The target was a GntR-family transcriptional regulator from Weissella, or possibly one domain of it.

Target sequence: MVPQSGTYIAKVDLQIAEQARYAREQIEPQIMRDALTRLTPADLDWLDNLLVEQATDANETATFFARDEAFHQFFYERTGHELLWRWLKDLSKQLDRFRWLRVASQRLDWQALIAEHQAILTALRHDDADTAYRIAHTHLQHMIADQLAVIASYPDYF

The site comprised a strand (target G6 to A10), neighbouring loops bearing Y154 and Y157, and a helical surface including F65, R97 and W100. A 78-residue minibinder paired with that strand and laid its first helix against the helical surface.

Starting binder: SGELIYYDLTYEDGEIIATRIEKPEEEIVPLSEDLFEFFVELLLLMNSGLVYMAFETEEEAEEALEKLAKKYRVKVIN

Backbone model:
């Protein structure tokens, strides 16, 4: 089909999105576990407040994503892995594009995501690094969930 | 001739950069109007790239880029 005047996007590349998800699944739970000995009570309070603000700003998608990103990024920063975060963020652009379509299709449960982040913080406050690791690992496995449903809602974008 | 005029949209320092390009090598699809601002917000937030505009005429391009500039800071590179 010859394109007509308008706005266009590249199709979403789910193979690249899955590579980003896989990389984060292998790296980030360990970073969150390593953060246990580096996070102060003030750091944990800051993260709690971020999650309260995220829950309060329902219906503001860009703000929700910015706060979600800040939650994960904080652990990289507190463990001295800021450069790794930047590399993974560059890798994550296709994953992020999928997540935006998942929101548009109303398949992303924001409350469940916040609850998972809260569970990670609870584990860290109780010095339970293994539970924090396992929750983070499962959380990251689900980043590309509902793939078939999102494709069915927006078949032209894949 | 039937060839379209393409612009690549990127984001830098608070500004959408609309750069004139040859036809993208990637497979592109029309972005529906109801998703337009949704993906522009993604571009602004994440600097994701892979958003394009295509036009049949120079006049259409100018009008569309001026319309975009009413809401965002836009720099056009021809």
């Amino acid at each position: 089909m010859v394109p007509q005047s308008g706005t266009y996007i590249a199709k979403v590349d789910l193979q690249i999105a899955e590579q980003a998800r896989y990389a984060r699944e292998q790296i980030e739970p360990q970073i969150m576990r390593d953060a246990l000995t580096r996070l102060t009570p003030a750091d944990l309070d800051w993260l709690d407040n971020l999650l309260v603000e995220q829950a309060t700003d329902a219906n503001e998608t860009a703000t929700f994503f910015a706060r979600d990103e800040a939650f994960h990024q904080f652990f990289y920063e507190r463990t001295g892995h800021e450069l790794l975060w930047r590399w993974l963020k560059d890798l994550s652009k296709q994953l992020d594009r999928f997540r935006w379509l998942r929101v548009a299709s109303q398949r992303l449960d924001w409350q469940a995501l916040i609850a998972e982040h809260q569970a990670i913080l609870t584990a860290l406050r109780h010095d339970d690094a293994d539970t924090a690791y396992r929750i983070a690992h499962t959380h990251l496995q689900h980043m590309i969930a509902d793939q078939l449903a999102v494709i069915a809602s927006y078949p032209d974008y894949f | 001739s039937g060839e379209l005029i393409y612009y690549d949209l990127t984001y830098e320092d608070g500004e959408i950069i609309a750069t004139r390009i040859e036809k993208p090598e990637e497979e592109i699809v029309p972005l529906s109007e109801d998703l337009f601002e949704f993906f522009v917000e993604l571009l602004l937030l994440m600097n994701s790239g892979l958003v394009y505009m295509a036009f049949e005429t120079e006049e259409e391009a100018e009008e569309a880029l001026e319309k975009l500039a009413k809401k965002y800071r836009v720099k056009v590179i021809n």

All structures and outcomes reported here were predicted by a model and remain unverified by experiment. Each candidate was made from, and compared with, the incumbent, the best design up to that point.

## Candidate 1

If tested, I28M+V51T would be expected to come out level with the incumbent, the starting design. M28 kept isoleucine's contact with target Y8 but lost target I9, while T51 touched I9 as valine had. Neither edit was retained.

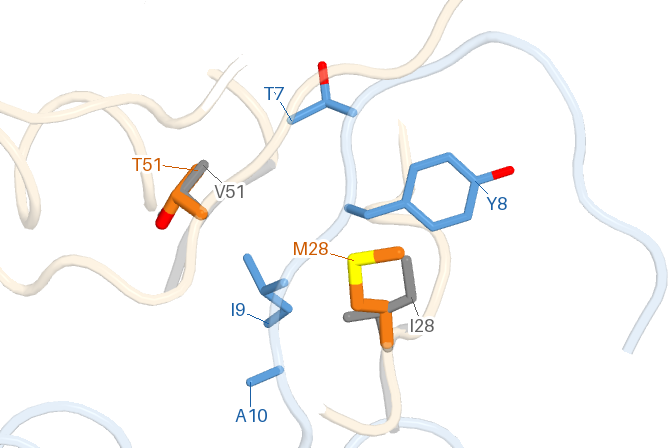
I28M+V51T beside target Y8 and I9, with old side chains gray, new ones orange and target residues blue. Throughout, dashed lines are the polar contacts of just the one model drawn; some don't hold up in repeat predictions, and the text doesn't count them.

## Candidate 2

L4Y+L50I gave predicted parity and was set aside. Y4 added target V2 to its contact with P3. I50 still touched target R97 but lost its packing and backbone hydrogen bond with A10, while binder E26 gained a salt bridge to R97. These changes may have offset one another.

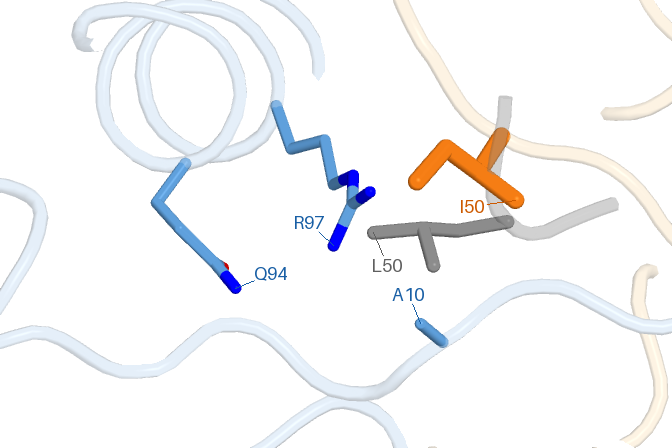
L50I with target A10, Q94 and R97.

## Candidate 3

As a result of V29N+L42V, predicted affinity was lost. N29 preserved the backbone bond to target I9 but no longer packed against K11. V42 added target T61, A62 and F65 to its contact with W100, so a broader footprint did not ensure improvement. Polar asparagine may have suited the strand less well, although neither edit was tried alone.

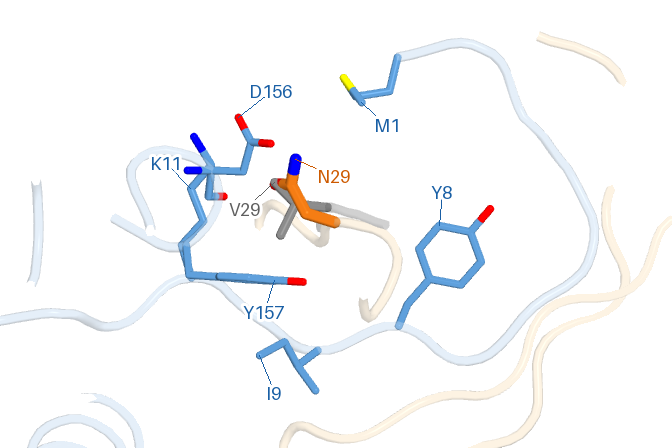
V29N among target I9, K11, D156 and Y157.

## Candidate 4

F39L was predicted to match the incumbent and was not kept. Phenylalanine had rested against target I9 and L101, whereas leucine met W100 instead. An aromatic ring therefore seemed dispensable in this hydrophobic patch.

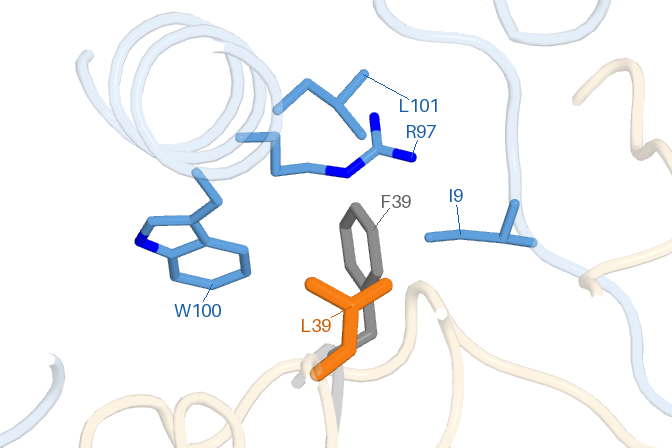
F39L near target I9, W100 and L101.

## Candidate 5

L42F+M46K yielded a predicted gain in affinity and became the incumbent. Where leucine had touched only target W100, the larger F42 also reached D96 and R97. M46 had merely grazed the target, but positively charged K46 formed salt bridges with its acidic E69 and D96. Either the broader packing or the charge pairing could have contributed.

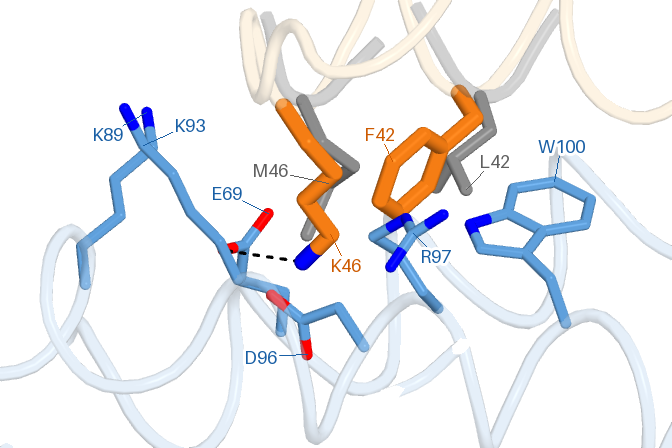
L42F+M46K with target E69, D96, R97 and W100.

## Candidate 6

With L31G+S48R, modelled affinity fell. G31 retained the backbone bond to target T7 but, lacking a side chain, gave up leucine's packing against T7, Y8, I9 and Y157. R48, like serine, only brushed target K93. Binder K46, L50 and V51 also lost contacts. Removal of the leucine was a plausible cause, though it was not isolated.

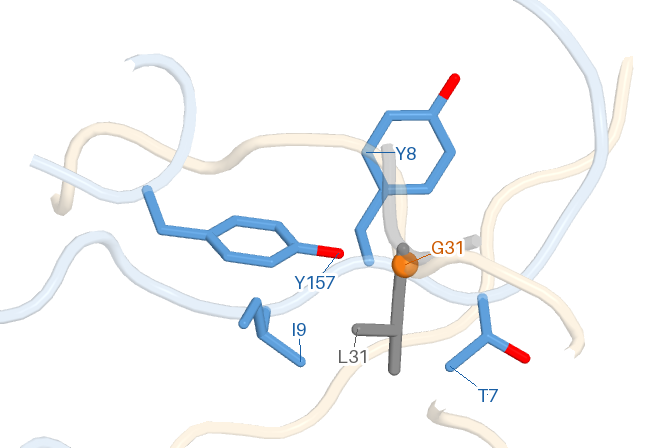
L31G beside target T7, Y8, I9 and Y157.

## Candidate 7

V76I would be expected to tie with the incumbent, and it was not adopted. Neither residue made steady contact with the target. Elsewhere, binder L35 and F42 gained contact with target W100 and F65 respectively, while binder F39 lost target L101.

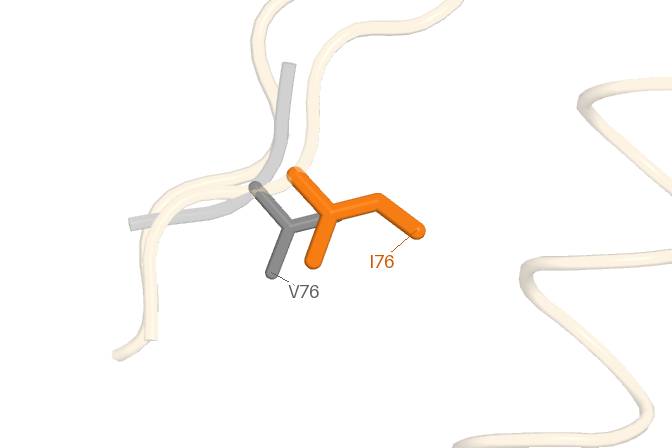
V76I, with no target residue close enough to be drawn.

## Candidate 8

L35Y+E60N brought a predicted loss of affinity. Leucine had packed against both target Y154 and Y157, but the bulkier Y35 met only Y154. The shorter N60 lost glutamate's hydrogen bond to target S5. Either loss could have been responsible.

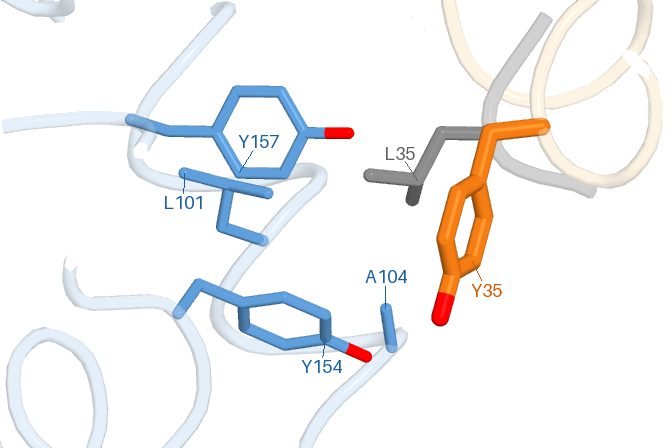
L35Y near target L101, Y154 and Y157.

## Candidate 9

As a result of S1D+L50F, predicted affinity was neither gained nor lost, and the incumbent stood. Binder position 1 stayed out of steady contact. F50 preserved leucine's interactions with target A10 and R97 and also reached K93, while binder F39 lost target I9. The ring was accommodated without evident benefit.

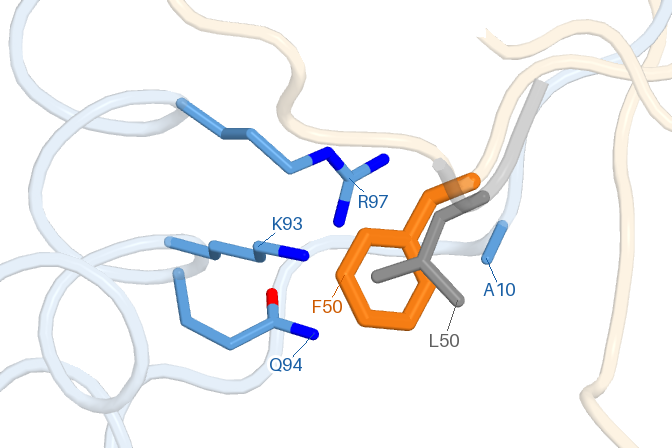
L50F with target A10, K93 and R97.

## Candidate 10

If tested, E56K should come out even with the incumbent, so it was left out. Both residues hydrogen-bonded to target S5 through the backbone, which probably explained why reversing the charge mattered so little.

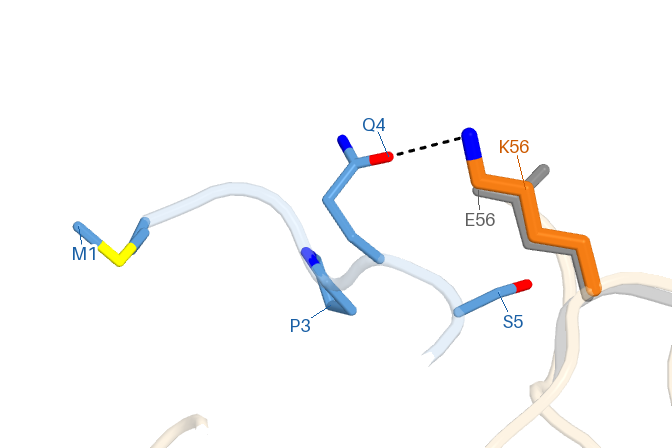
E56K near target P3, Q4 and S5.

## Candidate 11

K46E also produced predicted parity, and lysine stayed. Glutamate abandoned the salt bridges to target E69 and D96 and only skimmed K89 and K93. Those bridges thus appeared inessential, which pointed toward F42 as the source of the earlier gain without establishing it.

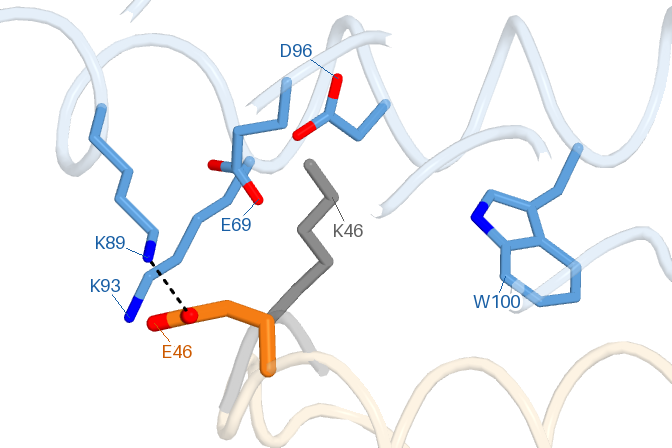
K46E among target E69, K89, K93 and D96.

## Candidate 12

V29L+F36Y lowered the computed affinity. L29 kept all of valine's interactions and added packing against target I9, while Y36 touched target T7 as phenylalanine had. The contacts did not explain the decline. Both replacements of V29 had now fared worse, but each alongside another edit.

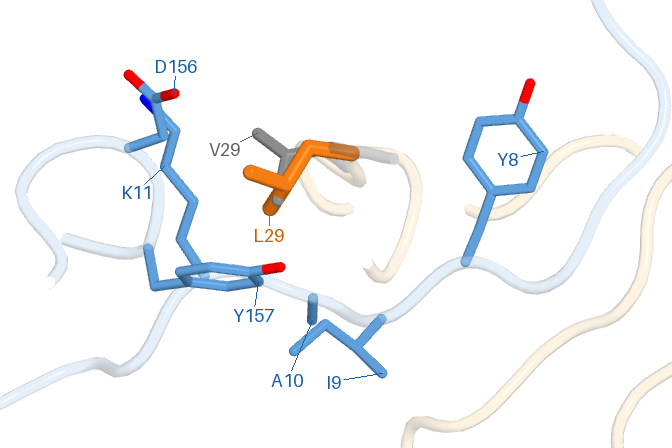
V29L beside target I9, K11, D156 and Y157.

## Candidate 13

F42M was predicted to finish level with the incumbent and was not carried forward. Methionine lost target D96 but maintained packing against R97 and W100. A hydrophobic side chain long enough to span the latter two may have sufficed, whether aromatic or not.

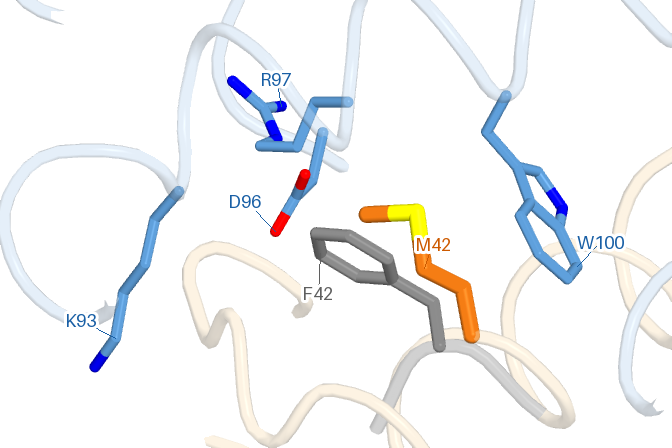
F42M with target D96, R97 and W100.

## Candidate 14

G49A+Y52F gave a predicted affinity gain and replaced the incumbent. Glycine had made no steady contact, whereas A49 formed a backbone hydrogen bond to target R97, perhaps because alanine restrained the loop. F52 shed a hydroxyl but kept the backbone pairing with target Y8. Binder S32 lost a hydrogen bond to target Y157. The contributions of the two edits could not be separated.

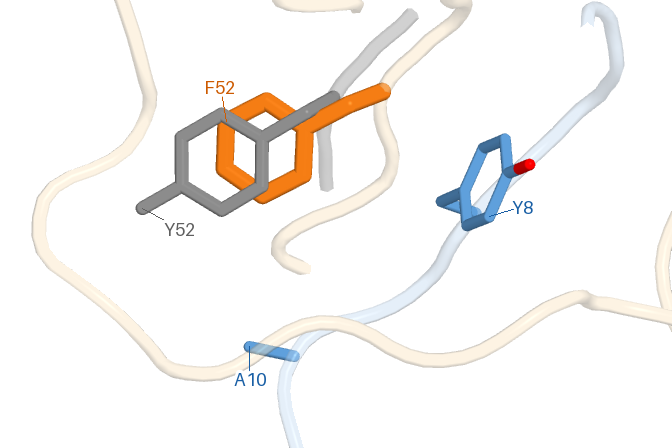
Y52F beside target Y8 and A10.

## Candidate 15

As a result of L43I, predicted affinity rose, and this candidate became the incumbent. Neither side chain steadily touched the target. Binder I28 gained contact with target A10, while binder E41 lost target A62. The branched isoleucine may have adjusted the binder's internal packing, but the contacts offered no clear explanation.

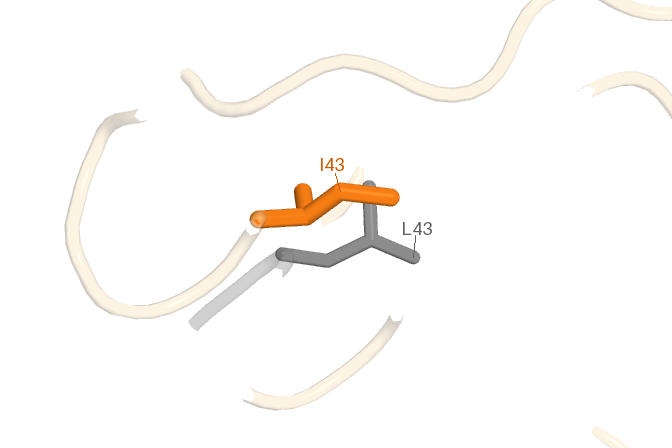
L43I, with no target residue near enough to be shown.

## Candidate 16

F55Y would be expected to equal the incumbent, which remained in place. Both rings lay at the margin of target S5, so the added hydroxyl apparently had little to engage. Binder L50 gained target K93, and binder L45 lost target A62.

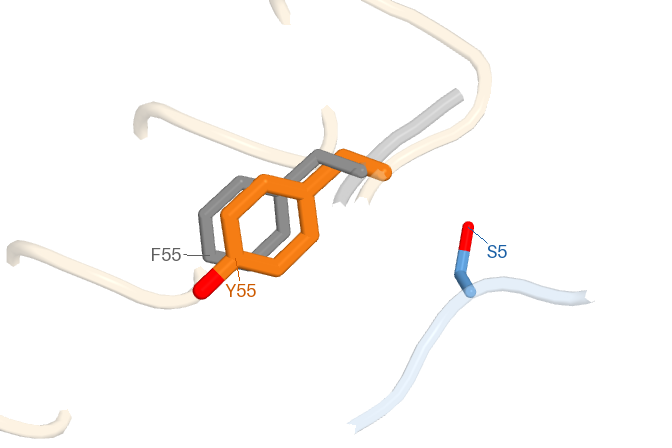
F55Y near target S5.

## The final design

The best design was candidate 15, carrying L42F+L43I+M46K+G49A+Y52F. It was predicted to bind far better than the starting design, with a confidently modelled interface, although K46 no longer showed its salt bridges.

Final binder: SGELIYYDLTYEDGEIIATRIEKPEEEIVPLSEDLFEFFVEFILLKNSALVFMAFETEEEAEEALEKLAKKYRVKVIN

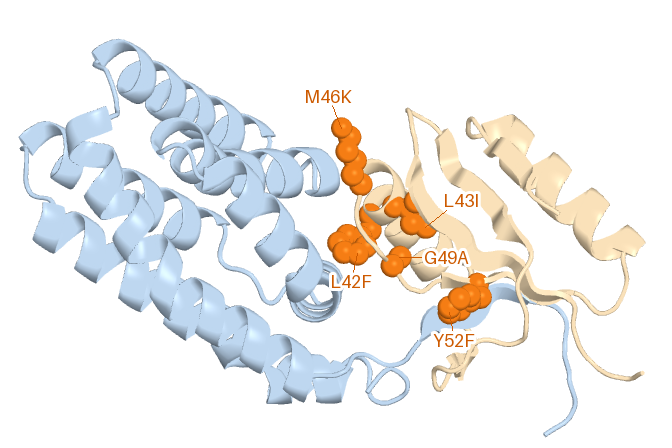
The final complex, with the target pale blue, the binder pale orange and side chains that differ from the start as orange spheres.

## What the target wanted

The predictions favored backbone pairing along target G6 to K11, supplied by binder positions 27, 29, 31, 50, 52 and 54. Around that pairing, they favored keeping binder V29 against target K11 and Y157, binder L31 against target T7 to I9, and binder L35 against target Y154 and Y157.

On the helical surface, the favored binder presented hydrophobic side chains at 38, 39, 42 and 45 around target W100. Phenylalanine or leucine served at 39, and phenylalanine or methionine at 42. Isoleucine at 43 helped without steady target contact, and A49, bonded to target R97, was favored together with F52. Charge at binder positions 46 and 56 mattered little.

The combinations to avoid, according to the predictions, were V29N+L42V, V29L+F36Y, L31G+S48R and L35Y+E60N. Each altered a hydrophobic binder residue that packed against target Y157, suggesting that this patch tolerated little change, although the accompanying edits may have shared the blame.